# Side-chain preferences of a minibinder for an abasic site processing protein

Target, an abasic site processing protein from Actinomycetes: MCGRYATTRTNADLSRFFEAVDLAGELSPSWNVAPTDPVPLIRESVTHAARVLGTARWGLVPPWATDPRQGARMINARAETVATLKAFAPSFARRRCLVPADGWFEWVRDGKRRQAFYLTPADGSPLALAGIWSAWGPEPMLTCSVITTAALGPLAAVHDRMPLILPPERWADWLAGGGDPEPLLRPPATPVLAGIEVRPVGPAVGNVRNNGPELLTPPAEVTLF

Starting minibinder, 63 residues: MTEKDDILAGLTPEEQQALMEAQGITEEEVQAMWDKMTPEEKATKGYVGAILAALLAKHRAKQ

Here is the predicted structure of the unmutated complex.
């Protein structure tokens, strides 16, 4: 399950990279984003006639929900069903977004122990994760979910799922709304997957209360995968 | 239109109705907000503006 990630880029960096108007207000960097945390989001805005950078709560809550706490279980939407499941289908059809990330974490079981890995572009560039958004509540609150797919290539050795990564040439069609699900949800090309570093990290990231750049460093002693 | 209007307009009419119901907003409350809007507000914000106004009014009343 893709349930933890890092997003530390500034508003200026994200606005420049995504060519988005900054509407986010103050962003706090996080090396340990957990379910229900506020996160940066890129979406198309009709009012601004532009791509905009905003914030959302990670964990989609549909507008009909009576209890917003169910969003904690809706941080991911599977590509195989996102176009058809009741909670996700309207968002997939009309409310797609990009979720910026520095990288994400996965845990690999090794007997009684779990080894954390950080997955990040080797060239240091940001990831754009495919997402969907919705609105809930009296304000309303913007919420999002990250689309996952079966893990491919070298990433399959780490975990059976991965976030759906979108290279820049796919962003416009993704953000536009409408279109056929199959080409929109296709996996990234092999060079994108090959460019992802898989780095062991220490156990501190397992505790959501820990949050600092040291979480991304390899441990002094590597626990074998 | 505000960012909140933009967000709410991203919902379908059926989803907007479901949001109203989940938040306890009646059609009468939305109509009352619509009736207070100027012709310019109606043209630019549409019915979504009335829904947002009703949501905000309900939220303030609970505080």
């Amino acid at each position: 399950m893709c349930g933890r990630y890092a997003t530390t880029r500034t508003n200026a960096d994200l606005s420049r990279f995504f060519e988005a108007v900054d509407l986010a207000g103050e962003l706090s960097p996080s090396w340990n984003v957990a379910p229900t945390d506020p996160v940066p989001l890129i979406r198309e805005s009709v009012t601004h006639a532009a791509r905009v950078l905003g914030t959302a709560r990670w964990g989609l809550v549909p507008p009909w929900a009576t209890d917003p706490r169910q969003g904690a279980r809706m941080i991911n939407a599977r590509a195989e069903t996102v176009a058809t499941l009741k909670a996700f289908a309207p968002s997939f059809a009309r409310r797609r977004c990009l979720v910026p990330a520095d990288g994400w974490f996965e845990w690999v079981r090794d007997g009684k122990r779990r080894q954390a890995f950080y997955l990040t572009p080797a060239d240091g560039s940001p990831l754009a994760l495919a997402g969907i958004w919705s609105a809930w509540g009296p304000e309303p609150m913007l919420t999002c979910s990250v689309i996952t797919t079966a893990a491919l290539g070298p990433l399959a050795a780490v975990h059976d799922r991965m976030p759906l990564i979108l290279p820049p040439e796919r962003w416009a069609d993704w953000l536009a709304g409408g279109g056929d699900p199959e080409p929109l949800l296709r996996p990234p090309a092999t060079p994108v997957l090959a460019g992802i570093e898989v780095r062991p990290v220490g156990p501190a990231v397992g505790n959501v209360r820990n949050n600092g750049p040291e979480l991304l460093t390899p441990p002094a002693e590597v626990t074998l995968f | 239109m505000t960012e909140k209007d933009d967000i709410l307009a991203g919902l379908t009419p059926e989803e907007q109705q479901a949001l109203m119901e989940a938040q306890g907003i009646t059609e009468e409350e939305v109509q009352a907000m619509w009736d207070k809007m100027t012709p310019e507000e109606k043209a630019t914000k549409g019915y979504v503006g009335a829904i947002l106004a009703a949501l905000l009014a309900k939220h303030r009343a609970k505080q």

In the starting design, binder helix 1 lay against target Arg43, Ser45, Thr47 and Leu142. The following loop and helix 2 reached target Pro63, Trp64 and Arg95, while helices 1, 2 and 5 all met the target loop from Gly137 to Pro140. All structures and binding effects described here were computed, and none was measured.

## Around the target's Gly137 to Pro140 loop

The first variant changed binder Lys4 to Val in helix 1, where the lysine had rested against target Glu139 and Pro140. The edit was predicted to be very harmful compared with the starting design. No reliable bound arrangement emerged, so the cause was uncertain, but a short, nonpolar valine may be a poor neighbour for the acidic glutamate.

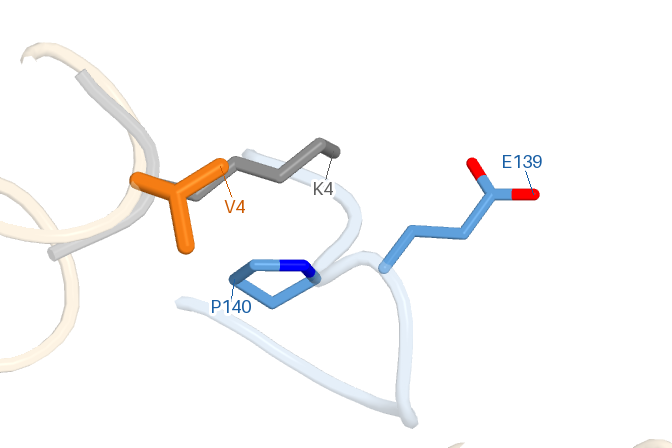
Binder Lys4 to Val beside target Glu139 and Pro140, with the old side chain in gray, the new one in orange and target residues in blue. Throughout, dashed lines are the polar contacts of just the one model drawn; only those that persist from model to model count as bonds in the text.

Binder Ile25 to Val shortened a loop residue that had no lasting contact with the target. This was predicted to be helpful, and the variant became the best design so far. Valine made no lasting contact either, so the contacts did not explain the gain.

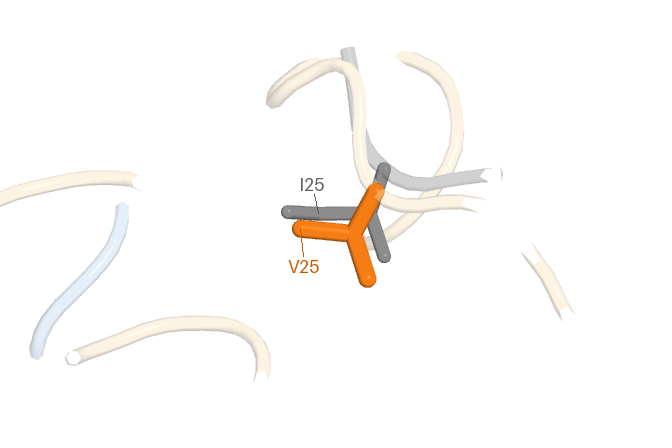
Binder Ile25 to Val, with no target residue near enough to be drawn.

With Val25 carried forward, binder Leu19 to Lys put a charge in helix 2, where leucine had lain against target Trp136 and Gly137. The prediction was of a very harmful effect, and the binder could not be placed with confidence. Burying a charged amine against a largely nonpolar patch was probably costly.

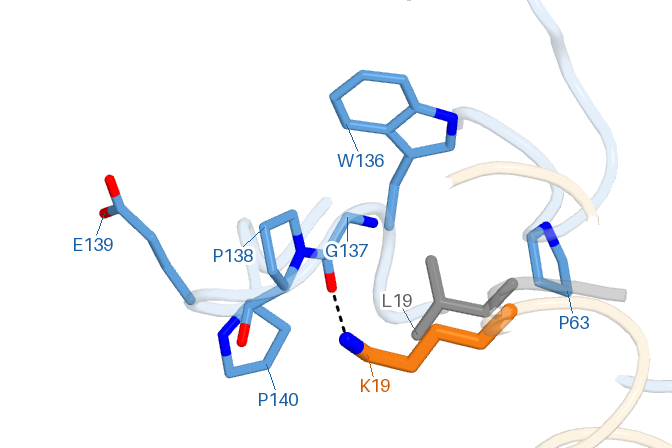
Binder Leu19 to Lys near target Pro63 and Trp136 through Pro140.

In helix 5, binder Leu55 to Tyr replaced a side chain that leaned on target Pro138. Tyrosine was predicted to be strongly harmful and gave no dependable model of the complex. Its rigid ring and hydroxyl may have been too bulky for the space beside the proline.

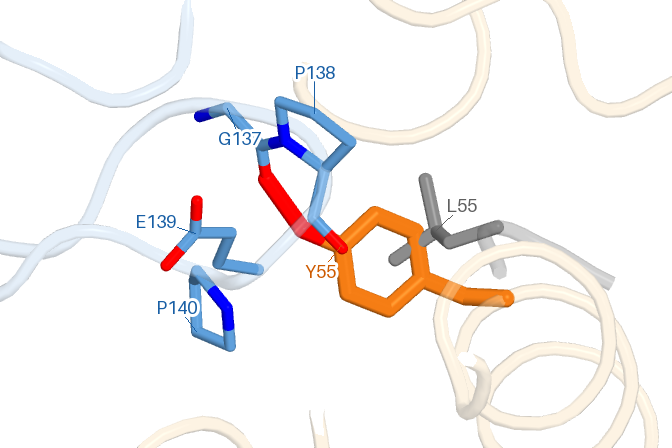
Binder Leu55 to Tyr beside the target loop from Gly137 to Pro140.

## Helix 1 near target Arg43, Arg95 and Trp133

Binder Gly10 to Glu added a side chain at the end of helix 1, where glycine had only grazed target Arg95 and Trp133. Predicted to be harmless but no improvement, the edit was not kept. Glutamate hydrogen-bonded to the backbone of target Val46 and lay against Val46 and Trp133. The cost of stripping water from its charge may have cancelled the value of those contacts.

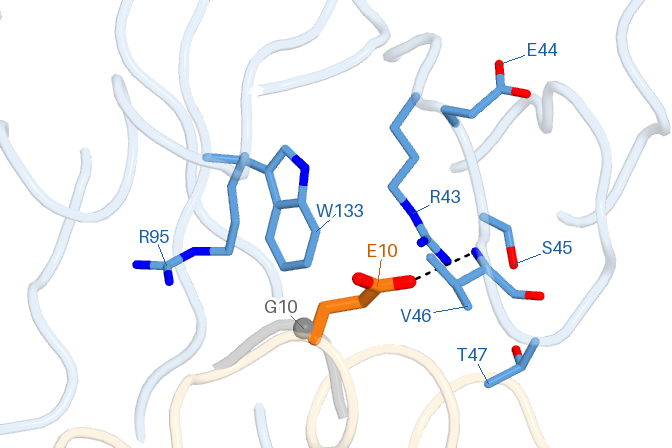
Binder Gly10 to Glu among target Arg43 through Thr47, Arg95 and Trp133.

One variant combined binder Glu3 to Pro with Gly10 to Met. In the best design so far, Glu3 brushed target Leu23, Arg43 and Gly54, and Gly10 brushed target Arg95 and Trp133. Together the edits were predicted to be very harmful, leaving the binder's position unresolved. Proline lacks a backbone amide hydrogen and may have disturbed helix 1, or methionine may have crowded the site; neither was tested alone.

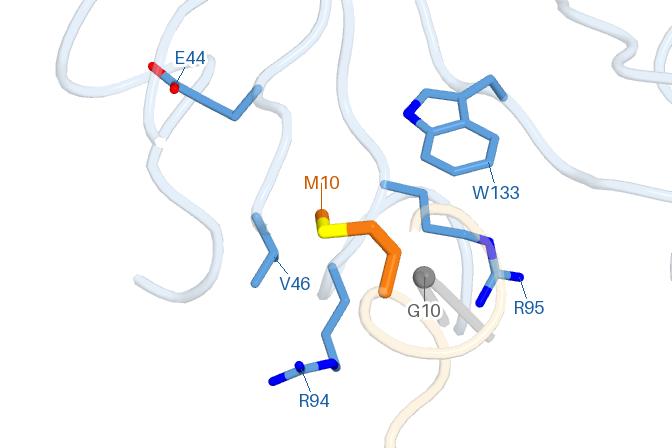
Binder Gly10 to Met near target Glu44, Val46, Arg94, Arg95 and Trp133.

## The surface from target Ala135 to Pro140

Binder Leu19 to Val kept a nonpolar residue at the contact with target Trp136 and Gly137, but made it smaller. The change was predicted to be severely harmful, and no trustworthy complex was obtained. Taken with the lysine variant, this suggested that the position needed leucine's reach and shape as well as its hydrophobicity. Valine also suits helices less well.

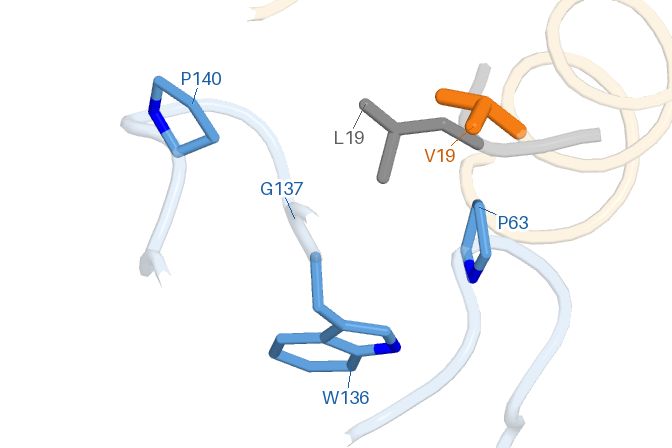
Binder Leu19 to Val near target Pro63, Trp136, Gly137 and Pro140.

Binder Lys4 to Val was next made in the Val25 design, where the lysine lay against target Glu139 and formed a salt bridge with it. Here too it was predicted to be very harmful. This time the complex could be modelled: valine touched target Glu139 and Pro140, and binder Leu8 also reached that proline. Nonpolar packing apparently could not replace a long side chain's polar interaction with the glutamate.

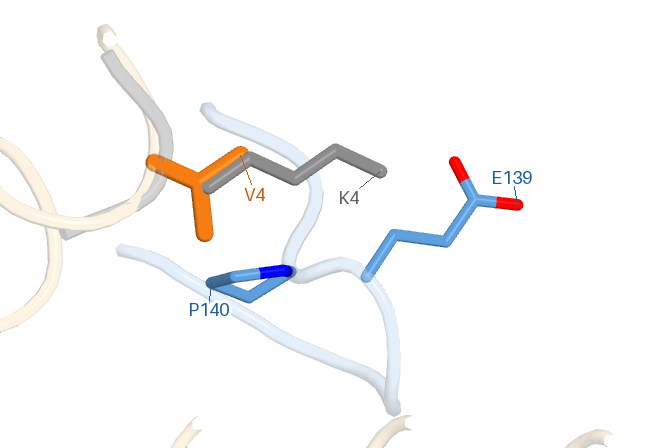
Binder Lys4 to Val next to target Glu139 and Pro140.

Binder Leu19 to Phe came together with Leu52 to Val. Leu19 had sat on target Trp136 and Gly137, while Leu52, in helix 5, only skimmed target Glu139 and Pro140. The pair was predicted to be strongly harmful, with no well-defined binding mode. An oversized ring would fit the apparent need for leucine's shape at position 19, though the valine could also have been responsible.

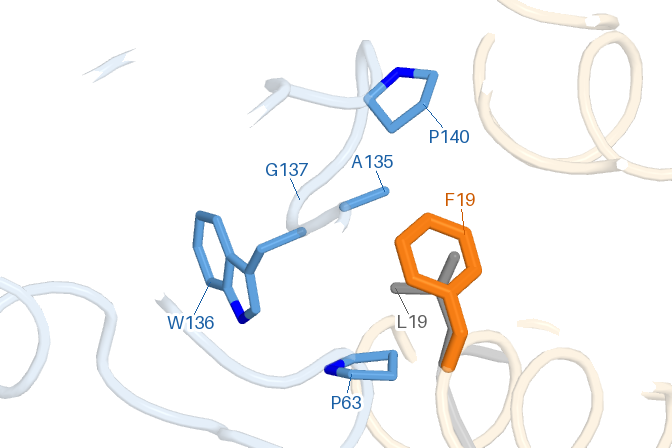
Binder Leu19 to Phe among target Pro63, Ala135, Trp136, Gly137 and Pro140.

In the loop between helices 1 and 2, binder Leu11 to Glu altered a residue nestled among target Pro63, Arg95 and Ala135. A very harmful effect was predicted, and the binder had no reliable placement. Despite the nearby arginine, this pocket probably favored a nonpolar group over a buried carboxylate.

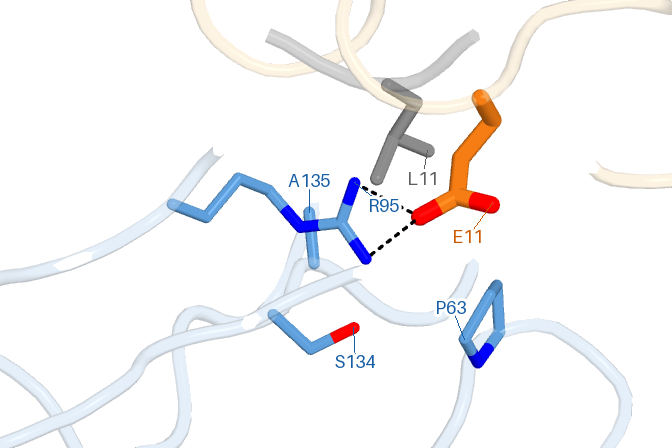
Binder Leu11 to Glu among target Pro63, Arg95, Ser134 and Ala135.

## Helix 5 and the contacts around target Arg95

Binder Lys62 to Arg exchanged one positive residue for another near the end of helix 5, where lysine had no persistent target contact. The edit was predicted to be helpful and joined Val25 in the best design so far. Arginine made no persistent contact itself, but binder His59 now lay against target Glu139 and hydrogen-bonded to it. The benefit may therefore have been indirect, through a small adjustment of helix 5.

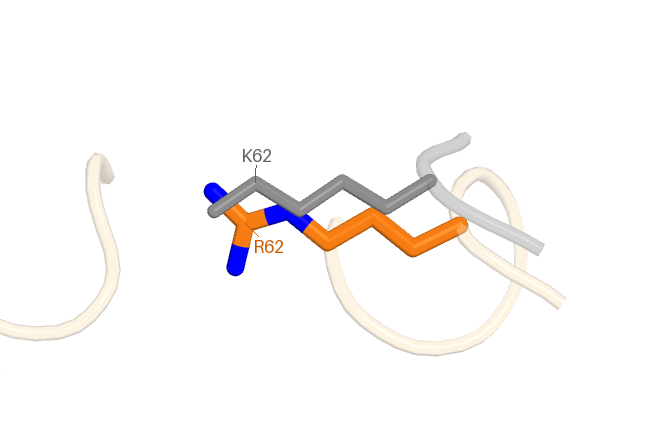
Binder Lys62 to Arg, with no target residue close enough to appear.

Binder Gly10 to Ala placed a methyl group where glycine had scarcely reached target Arg95 and Trp133. It was predicted to be harmless, with no clear benefit, so glycine stayed. Alanine settled against both residues, and its backbone hydrogen-bonded to target Arg95. Binder Ile7 also gained contact with target Trp133, and binder Glu15 with target Pro90, but these additions seemed to count for little on their own.

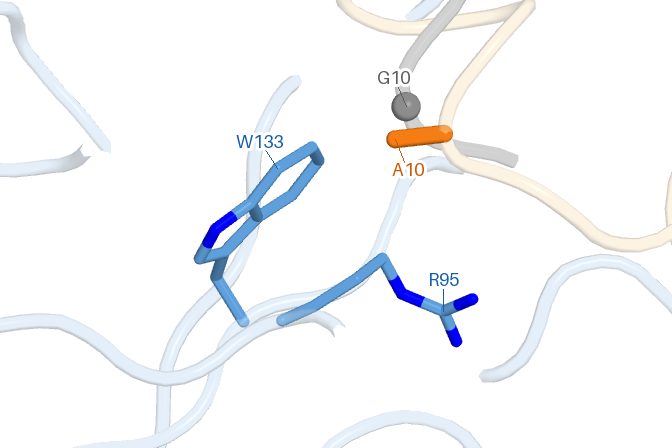
Binder Gly10 to Ala beside target Arg95 and Trp133.

Another variant paired binder Glu15 to Ser, in helix 2, with Leu55 to Phe. Glu15 had touched target Pro63 and formed a salt bridge with target Arg95, whereas Leu55 now only grazed target Pro138. The combination was predicted to be very harmful and yielded no convincing complex. Losing the salt bridge was one plausible cause and a ring at position 55, as with tyrosine, was another, but the two could not be separated.

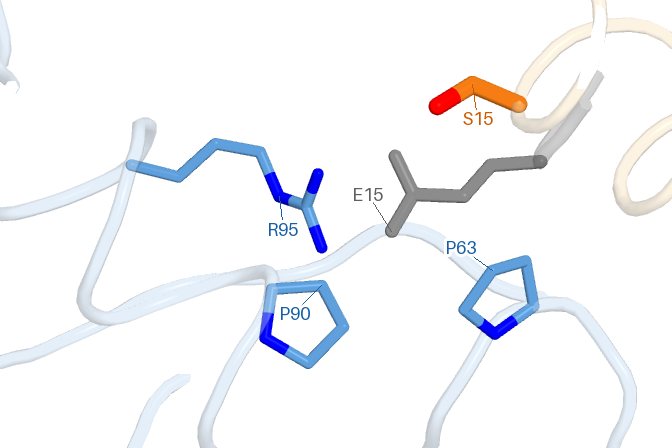
Binder Glu15 to Ser near target Pro63, Pro90 and Arg95, with the variant laid onto the earlier design's pose.

## The binder's amino terminus and helix 1

Binder Met1 to Ser changed the first residue of the chain, which had rested on target Thr47. In the prediction the edit was harmless but brought no gain, and it was not carried forward. Serine hydrogen-bonded to that threonine, and binder Asp6 gained a hydrogen bond to the backbone of target Val46. At a probably mobile chain end, packing and hydrogen bonding appeared interchangeable.

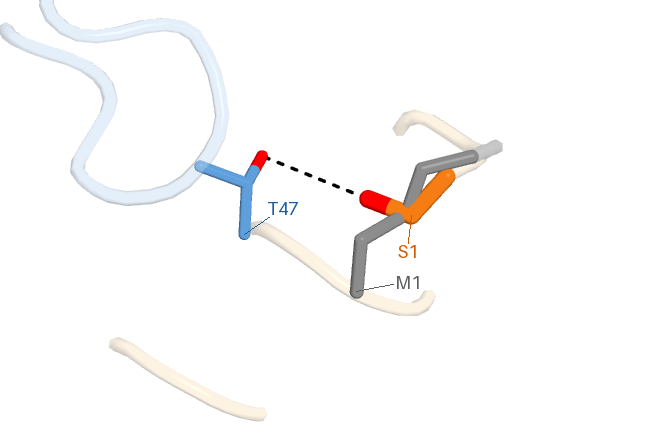
Binder Met1 to Ser beside target Thr47.

Binder Asp6 to Glu was combined with Gly10 to Ala. Asp6 had formed a salt bridge with target Arg43 and had touched and hydrogen-bonded to target Ser45 and Thr47, including the threonine's backbone; Gly10 had lightly met target Arg95 and Trp133. The pair was predicted to be helpful, and both edits entered the best design so far.

Glu6 kept those polar interactions and also reached target Val46, through packing and a hydrogen bond to its backbone. Ala10 made the same contacts as before, again with the additions at binder Ile7 and Glu15. Binder Ala22 met target Trp64, while binder positions 1 and 6 no longer packed against target Thr47. Since alanine alone had changed little, the gain probably depended on glutamate's longer reach, either by itself or together with Ala10.

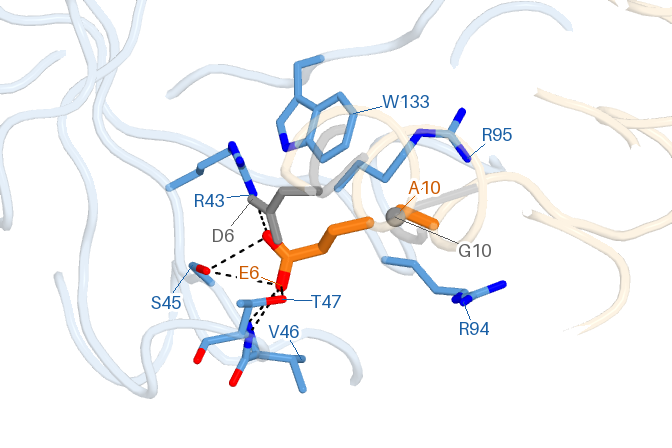
Binder Asp6 to Glu and Gly10 to Ala with target Arg43, Ser45, Val46, Thr47, Arg94, Arg95 and Trp133.

Binder Lys4 to Gln removed the charge from a side chain lying against target Glu139. The edit was predicted to be harmless without being an advance, so lysine was retained. Glutamine still touched that glutamate and hydrogen-bonded to its backbone, although binder His59 lost its hydrogen bond to the same residue and binder Leu11 lost contact with target Ala135. Set beside valine, this suggested that length and polarity, or suitability for a helix, mattered more than positive charge.

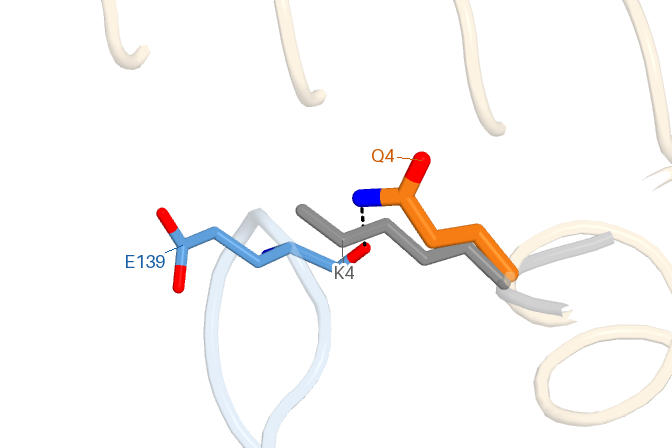
Binder Lys4 to Gln beside target Glu139.

## The whole interface

The best design overall carried Asp6 to Glu, Gly10 to Ala, Ile25 to Val and Lys62 to Arg. Together these binder edits were predicted to be very helpful relative to the start, and the interface was modelled with confidence.

Final sequence: MTEKDEILAALTPEEQQALMEAQGVTEEEVQAMWDKMTPEEKATKGYVGAILAALLAKHRARQ

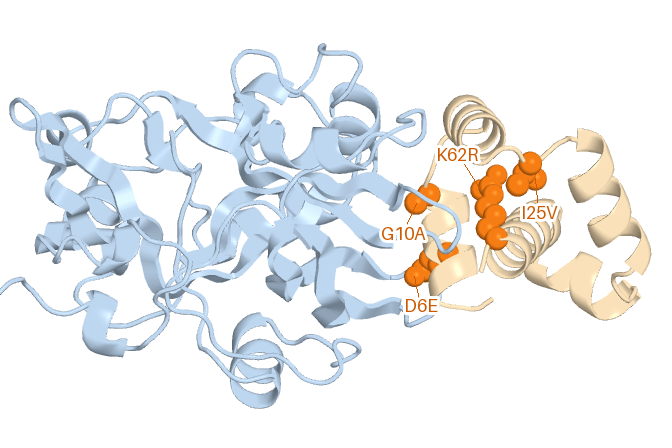
The whole final complex, with the target in pale blue, the binder in pale orange and side chains that differ from the start as orange spheres.

The predictions favored a closely fitted nonpolar centre, with binder Leu11 among target Pro63, Arg95 and Ala135, binder Leu19 on target Pro63, Trp136 and Gly137, and binder Leu55 on target Pro138. Around it, they favored glutamate at binder position 6, facing target Arg43 and Ser45 through Thr47, accompanied by alanine at position 10. Binder position 4 did best with a long polar side chain facing target Glu139. Binder Glu15 kept its salt bridge to target Arg95, though its value was never isolated. Binder Val25 and Arg62 were favored without steady contacts of their own, and positions 1 and 10 tolerated some variety.

The predictions argued against a charge at binder position 11 or 19, valine at 4 or 19, and tyrosine at 55. Proline at 3, methionine at 10, serine at 15, phenylalanine at 19 or 55 and valine at 52 were disfavored only as members of pairs, so the case against each was weaker.